Biochemist: The target is a STAS domain-containing protein from Thalassotalea euphylliae.

Target sequence: MFKAHCDYEISISDSIMYTTMRGVWNVEGVQQYFEDIKLKAEFVRHQPWVRIADTLEFEGGAMELMDALKEIQAWSLSNNCRYLFLVAPKPMNKTILDMHQATYENMKYVYSMEEAVSQAKAILKEK

Starting minibinder: MMIINLTEEELKGFREHQIQLEVLYSTFTPEQLAEIIFIVEETGETKTVDELEELHREYIEERNQ

Co-folded model of the target and the binder:
């Protein structure tokens, strides 16, 4: 068993949870991140909210890390989260991103925080 | 068989960024990954997912030297 390796920040403003992820992570780090997200979500989960995850400095981890990250969003959707925006470096292949979008209805990669915020606000106004 | 077109800039992205491989893994099943052929638009060269993984591994080795 390894100690948690994760570098992140979490803040909340106007029903948007902002997270920043940096460096290489292990599964224990994702578990710590998930517990902190659940604690912070108490401020927003009783009404619609959106998460924006800045992954520009995120360097990934092992394959099983992806399953742990998916659990975070599954929990969030069950607790009034409407969408996840992932801010990522460009370029990413459009065909791959379109297929990812078809697989995950409430999750999208974008290339800037400004785009993520604009779309998050639009979603929150409609519901 | 699934054909996906890449630009050279996108191929460089796979070489340099682990996150691009992770997007593939989250998007496609293992069966689909085994059937994808990437065609580089500028050259017509083909790559499999395994070959993209090898490119990234080579990049990491070069960077660590």
């Amino acid at each position: 068993m390894f100690k948690a390796h994760c570098d992140y920040e979490i803040s909340i403003s106007d029903s948007i949870m902002y997270t920043t992820m940096r460096g290489v992570w292990n599964v224990e780090g994702v578990q710590q991140y998930f517990e902190d997200i659940k604690l912070k979500a108490e401020f927003v989960r009783h009404q619609p909210w959106v998460r924006i995850a800045d992954t520009l400095e995120f360097e990934g981890g092992a394959m099983e890390l992806m399953d742990a990250l998916k659990e975070i969003q599954a929990w969030s959707l069950s607790n009034n989260c409407r969408y996840l925006f992932l801010v990522a470096p460009k370029p990413m292949n459009k065909t791959i991103l379109d297929m990812h979008q078809a697989t995950y209805e409430n999750m999208k990669y974008v290339y800037s925080m400004e785009e993520a915020v604009s779309q998050a606000k639009a979603i929150l106004k409609e519901k | 068989m699934m054909i996906i077109n890449l630009t050279e800039e996108e191929l460089k992205g796979f070489r340099e960024h682990q996150i691009q491989l992770e997007v593939l893994y989250s998007t496609f099943t293992p069966e689909q990954l085994a059937e994808i052929i990437f065609i580089v638009e500028e050259t017509g060269e083909t790559k499999t997912v395994d070959e993209l993984e090898e490119l990234h591994r080579e990049y990491i080795e070069e960077r660590n030297q």

Structural biologist: Every structure and every change in binding here is computed by a model, not measured.

Biochemist: The first round makes Ile4Asp and Glu10Asp in the binder. Ile4 rests on the target's Ile96, while Glu10 lies against its Pro91 and hydrogen-bonds to its Asn93. What happens?

Structural biologist: The variant is predicted to bind far worse, with no reliable placement. Charge beside a hydrophobic residue could be costly, as could shortening Glu10. The starting design remains the parent, which the next edits build on.

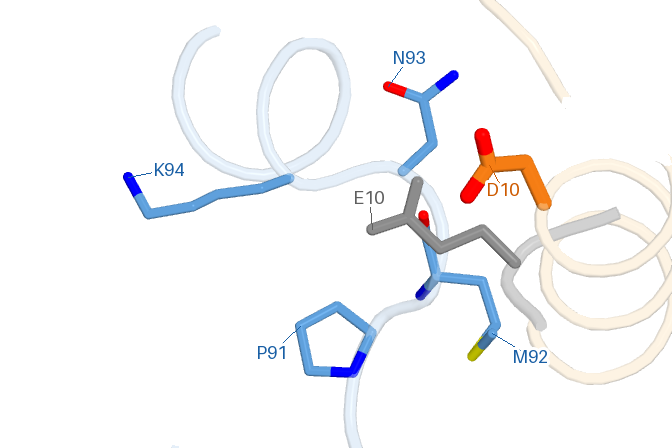
Glu10Asp near the target's Pro91 and Asn93, with the old side chain gray, the new one orange and target residues blue. These views use one predicted model apiece and draw its polar contacts as dashes; the text goes by what most predictions agree on, which may be fewer bonds.

Biochemist: What about Glu10Tyr with Ser26Met? Ser26 has a backbone hydrogen bond to the target's Tyr104.

Structural biologist: The modelled interaction gets much weaker, and the pose is uncertain. Losing Glu10's bond to the target's Asn93 may matter, as may the added bulk. Both edits are dropped.

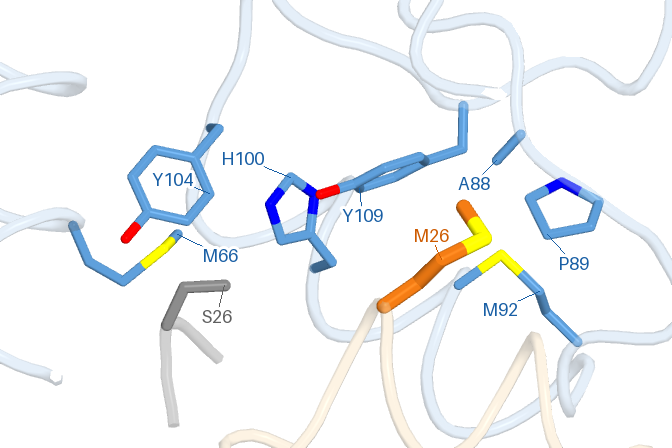
Ser26Met, overlaid on the parent's pose, near the target's Met66, His100 and Tyr104.

Biochemist: Next, Glu22Met and Thr27Gln. Glu22 touches the target's Met66 and hydrogen-bonds to its Gly61 backbone; Thr27 meets its Met99 and His100.

Structural biologist: The pair is predicted to boost binding and gives the new parent. Met22 nestles against the target's Leu65 and Met66, while Gln27 keeps His100 and hydrogen-bonds to Thr103. Methionine plausibly suits that greasy patch, and glutamine reaches farther than threonine, but their shares can't be separated.

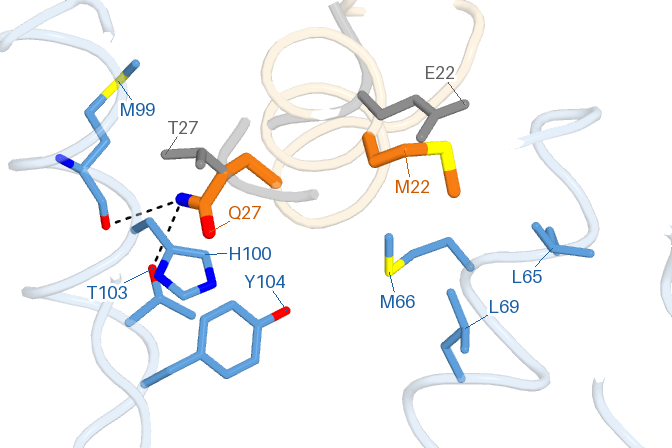
Glu22Met and Thr27Gln with the target's Leu65, Met66, His100 and Thr103.

Biochemist: And Ile19Trp, Tyr25Trp and Phe38Met? On the target, Ile19 contacts Pro89, Met92 and Tyr109, Tyr25 covers Met63 and Met66, and Phe38 grazes Ile96.

Structural biologist: This is predicted to bind far more weakly and is discarded. No dependable pose emerges; perhaps the tryptophans crowd an already fitted surface.

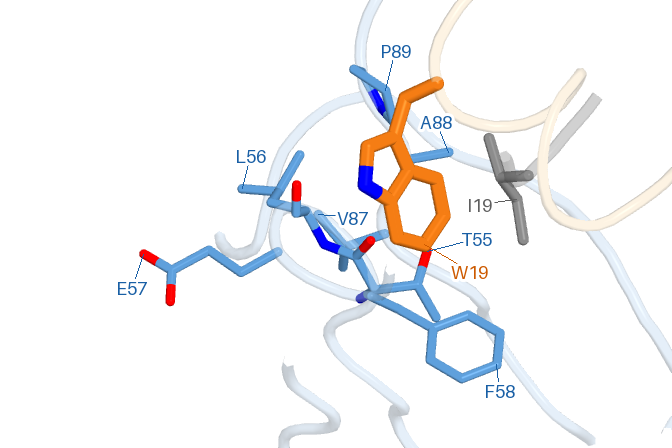
Ile19Trp, overlaid on the parent's pose, near the target's Thr55, Phe58 and Pro89.

Biochemist: Glu9Met and His17Ile replace residues lying against the target's Pro91 and Pro89, respectively. How do they fare?

Structural biologist: They are predicted to be very harmful, so the parent stays. Hydrophobic side chains might seem suited to prolines, but without a trustworthy pose the contacts offer no explanation.

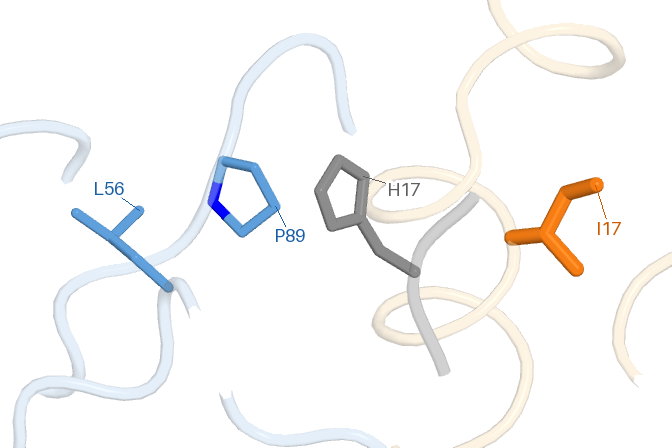
His17Ile, overlaid on the parent's pose, beside the target's Leu56 and Pro89.

Biochemist: Now Glu10Leu, Tyr25Lys and Pro30Phe. Glu10 bonds to the target's Asn93, and Tyr25 and Pro30 both touch its Met63.

Structural biologist: Predicted binding drops sharply, the docking is unresolved, and the set is dropped. Leucine's side chain cannot hydrogen-bond, and lysine brings charge to a methionine patch; either could contribute.

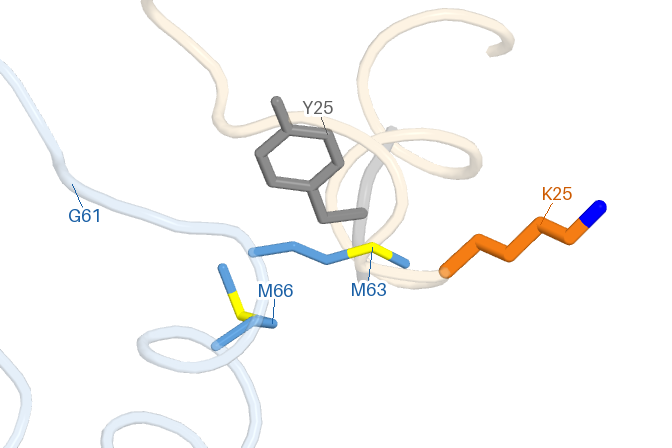
Tyr25Lys, overlaid on the parent's pose, by the target's Met63 and Met66.

Biochemist: What does Glu9Lys do alone, reversing the charge next to the target's Pro91?

Structural biologist: It is predicted to be harmless, though it isn't adopted. Lys9 only brushes that proline, suggesting the negative charge is dispensable.

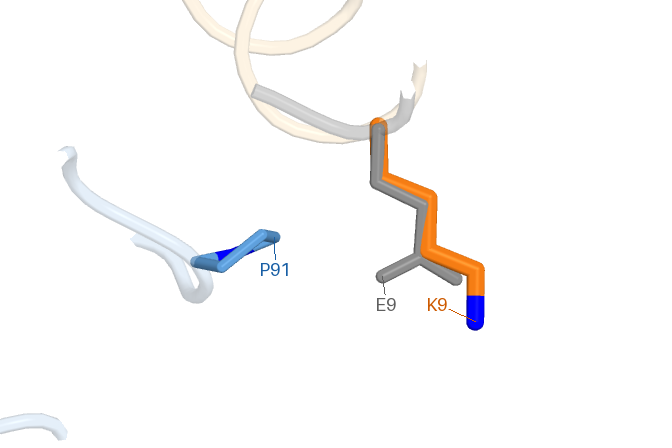
Glu9Lys beside the target's Pro91.

Biochemist: And Gln18His? Gln18 lies along the target's Glu59 and Gly60 and hydrogen-bonds to its Gly61 backbone.

Structural biologist: The modelled interaction is about as strong as before, and the parent stands. Histidine keeps those contacts, including the hydrogen bond, which probably explains the even trade.

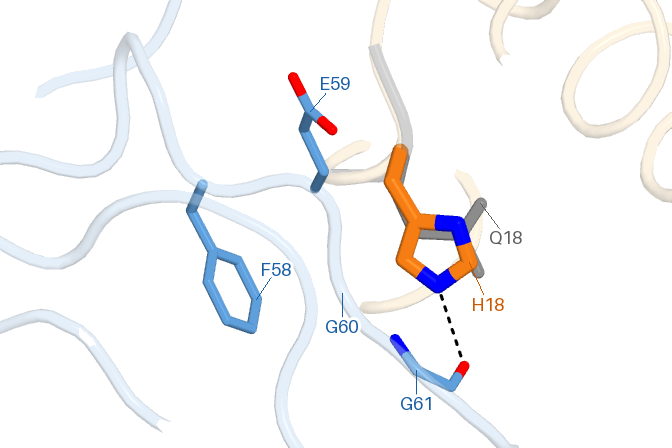
Gln18His along the target's Glu59, Gly60 and Gly61.

Biochemist: Then Glu9Ile, Gln20Glu and Arg63Ile. On the target, Glu9 touches Pro91, Gln20 meets Met92 and bonds to the Asn93 backbone, and Arg63 forms a salt bridge with Glu59.

Structural biologist: The variant is predicted to bind much worse, with no credible pose, and is set aside. The salt bridge is removed and position 20 loses its side-chain hydrogen-bond donor, but neither can be singled out.

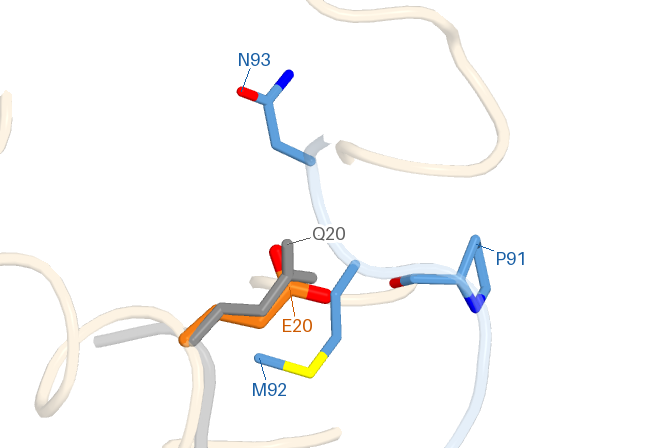
Gln20Glu near the target's Pro91, Met92 and Asn93.

Biochemist: How about Gln20Leu, Gln27Asp and Leu33Lys? Gln20 has those same partners, Gln27 meets the target's His100 and Thr103, and Leu33 touches its Met63.

Structural biologist: Predicted binding hardly changes, so the parent holds. The binder shifts: Leu20 keeps the target's Met92, Asp27 hydrogen-bonds to its His100, and Lys33 has no lasting partner. New contacts, such as binder Phe14 against target Met92, may offset the losses.

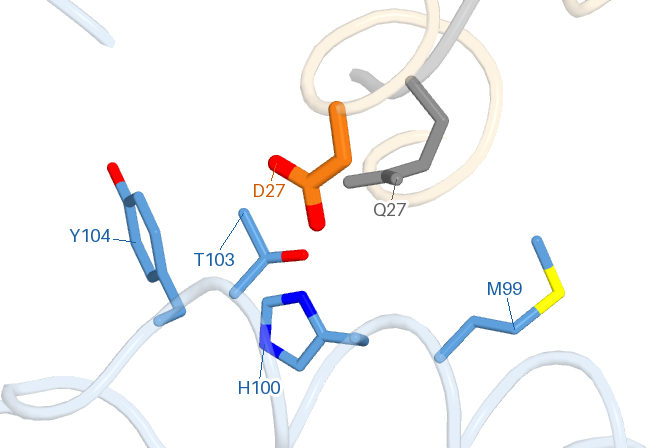
Gln27Asp near the target's Met99, His100 and Thr103.

Biochemist: Suppose Gln27Asp comes with Glu9Ala instead, trimming the residue beside the target's Pro91?

Structural biologist: That is predicted to diminish binding greatly, leaves the pose in doubt, and isn't kept. Both positions have tolerated change in other variants, so context may matter; the contacts don't settle it.

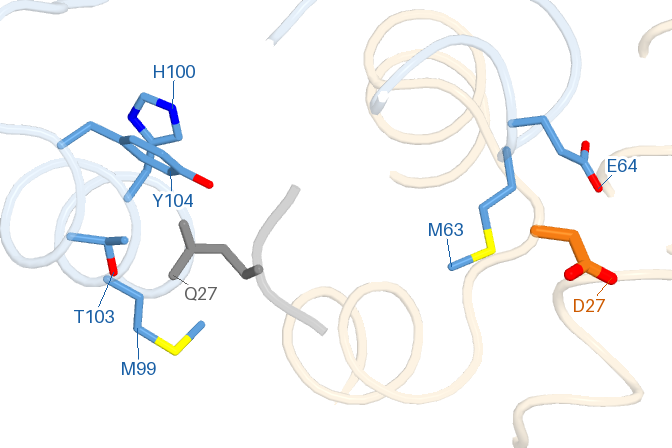
Gln27Asp, overlaid on the parent's pose, near the target's His100, Thr103 and Tyr104.

Biochemist: Next are Phe38His, at a light contact with the target's Ile96, and Arg63Leu, at the salt bridge to its Glu59.

Structural biologist: The modelled interaction gets far weaker, with no settled pose, and both are discarded. Losing the salt bridge is again a suspect, though a polar replacement for Phe38 could also unsettle the binder's fold.

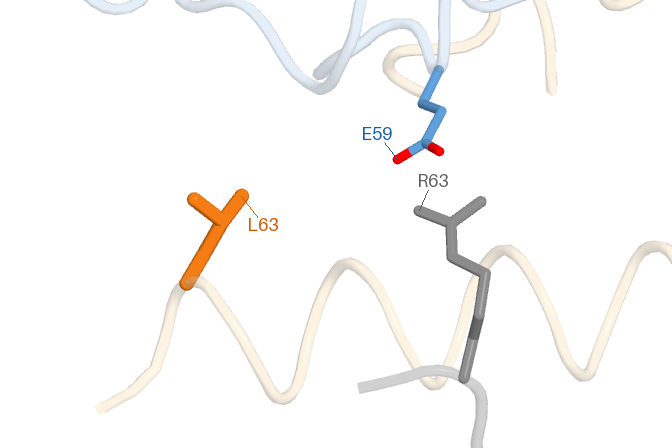
Arg63Leu, overlaid on the parent's pose, opposite the target's Glu59.

Biochemist: What of Tyr25Trp by itself, where tyrosine covers the target's Met63 and Met66?

Structural biologist: It is predicted to be very harmful and is dropped. There is no reliable pose, but the larger ring probably fits poorly. This edit could account for the earlier loss alongside Ile19Trp and Phe38Met.

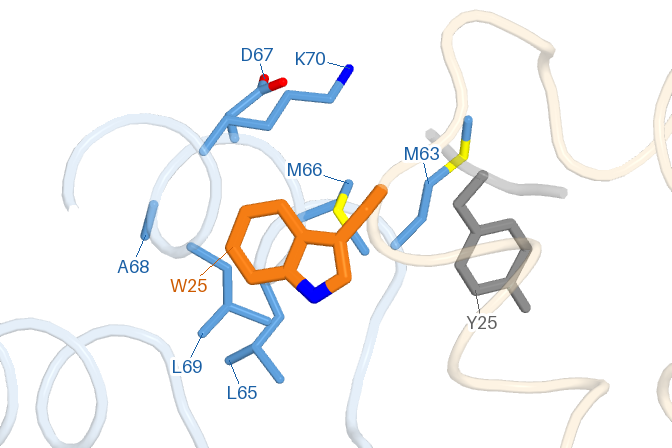
Tyr25Trp, overlaid on the parent's pose, near the target's Met63, Met66 and Lys70.

Biochemist: And Gln20His alone, where glutamine touches the target's Met92 and bonds to its Asn93 backbone?

Structural biologist: It is predicted to bind more tightly and becomes the parent. His20 sits against the target's Pro89 and Met92 and hydrogen-bonds to the Pro89 backbone. Binder Glu10 also gains a bond to the target's Lys94 backbone. A ring that both packs and hydrogen-bonds seems to suit this loop.

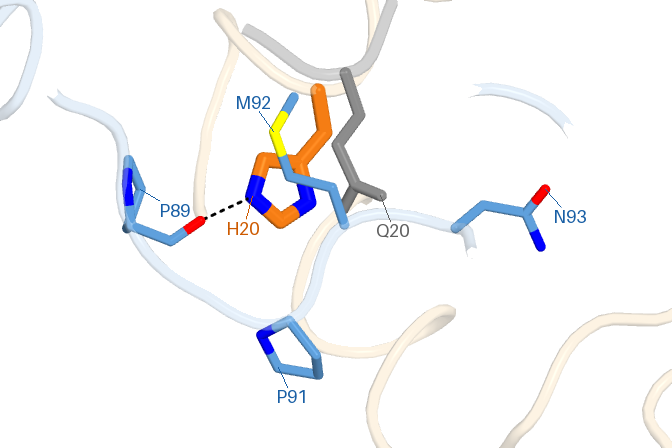
Gln20His with the target's Pro89, Met92 and Asn93.

Biochemist: Now Asn5Ser, Leu24Trp and Ser26Leu. Asn5 and Ser26 bond through their backbones to the target's Asn93 and Tyr104, respectively, and Leu24 rests on its Ile96.

Structural biologist: The set is predicted to bind far worse and isn't kept. Both backbone bonds survive, Trp24 adds the target's Asn93, and Leu26 adds its Met66 and Lys70. However, binder Glu10 loses the target's Met92 and Lys94, so the extra bulk may disturb the fit nearby.

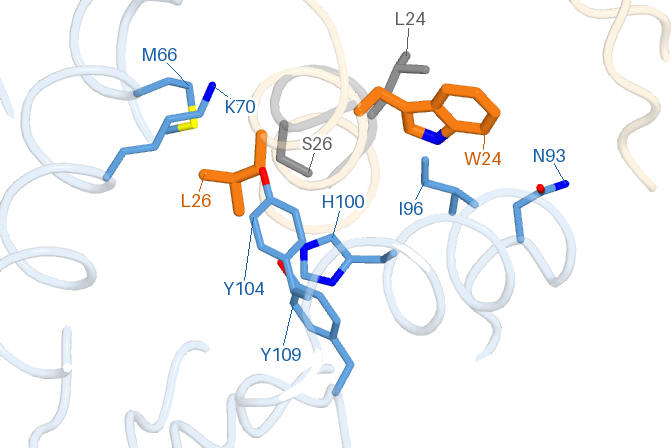
Ser26Leu and Leu24Trp with the target's Met66, Lys70, Asn93 and Ile96.

Biochemist: What about Glu10Asn? Glu10 now touches the target's Met92 and hydrogen-bonds to its Asn93 and the Lys94 backbone.

Structural biologist: The modelled interaction gets weaker, so the parent stays. Asn10 holds Asn93 but loses Met92 and Lys94, despite a new salt bridge from binder Glu16 to target Lys90. The shorter, neutral side chain probably can't span the site.

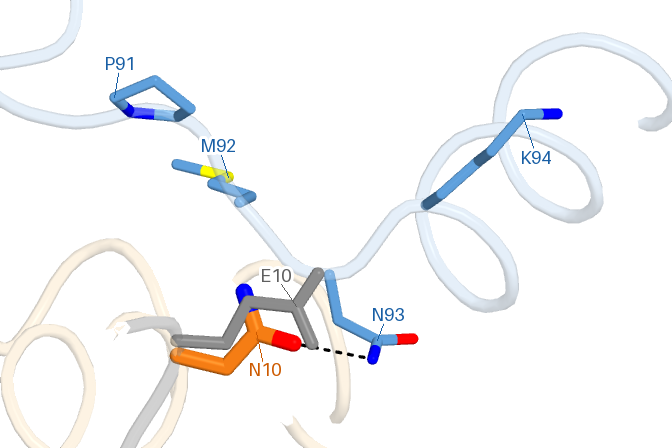
Glu10Asn beside the target's Met92, Asn93 and Lys94.

Biochemist: And Glu10Ala, at those same contacts?

Structural biologist: It is predicted to bind far more weakly and is dropped. Ala10 makes no lasting contact, the binder shifts, and His20 loses its bond to the target's Pro89. Glutamate's hydrogen bonds likely anchor the pose, a job asparagine partly preserves.

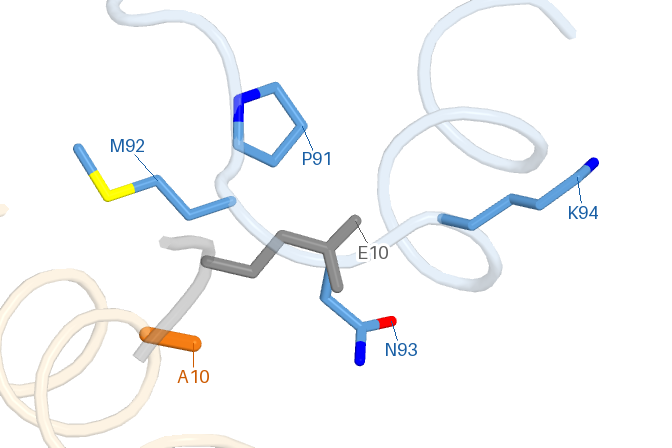
Glu10Ala beside the target's Met92, Asn93 and Lys94.

Biochemist: Then Lys12Glu, Gln18Ala and Val23Leu. Lys12 has no regular partner. On the target, Gln18 meets Glu59, Gly60 and the Gly61 backbone, while Val23 touches Met92, Ile96 and Tyr109.

Structural biologist: Together they are predicted to be helpful and are carried forward. Glu12 still lacks a partner. Ala18 gives up the hydrogen bond and lies against the target's Phe58 and Glu59, while Leu23 keeps Met92 and Tyr109 and trades Ile96 for His100. Snugger nonpolar packing is a plausible reason, though no edit is isolated.

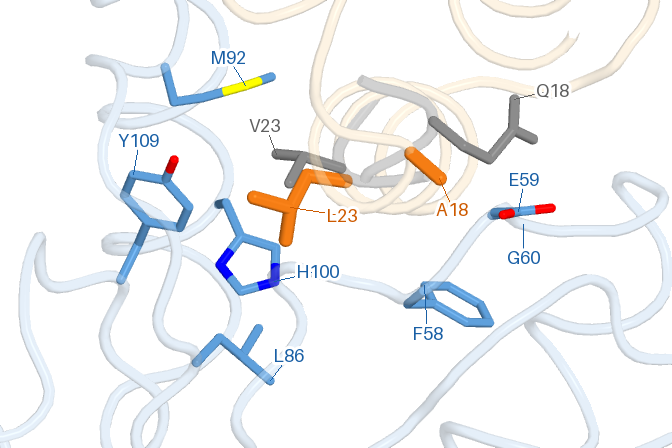
Val23Leu and Gln18Ala with the target's Phe58, Glu59, Met92, His100 and Tyr109.

Biochemist: Which design comes out best overall?

Structural biologist: That one, carrying Lys12Glu, Gln18Ala, Gln20His, Glu22Met, Val23Leu and Thr27Gln. It is predicted to bind far better than the start, with a confidently modelled interface.

Final sequence: MMIINLTEEELEGFREHAIHLMLLYSQFTPEQLAEIIFIVEETGETKTVDELEELHREYIEERNQ

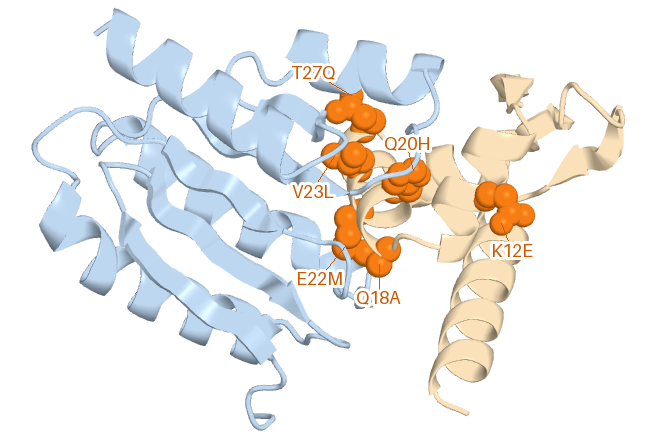
The final complex, with the target pale blue, the binder pale orange and side chains that differ from the start as orange spheres.

Biochemist: So what does this target want from a binder?

Structural biologist: The predictions favor a polar anchor beside a largely hydrophobic helix face. The anchor is binder Glu10, long enough to hydrogen-bond to the target's Asn93 and Lys94 backbone. Histidine is favored at binder position 20, against the target's Met92, and tyrosine at 25, over its Met63 and Met66.

With less certainty, because they arrive in groups, they favor binder Ala18 and Met22 by the target's Phe58, Leu23 among its Met92, His100 and Tyr109, and Gln27 reaching its Thr103. Binder Ile4 and Leu24 supply nonpolar cover for the target's Ile96. Lysine at binder position 9 and histidine at 18 appear tolerated.

The predictions argue against shortening Glu10 or putting tryptophan at 25. More tentatively, they discourage extra bulk at binder positions 19, 24 and 26, charge at 4, and nonpolar replacements for Arg63.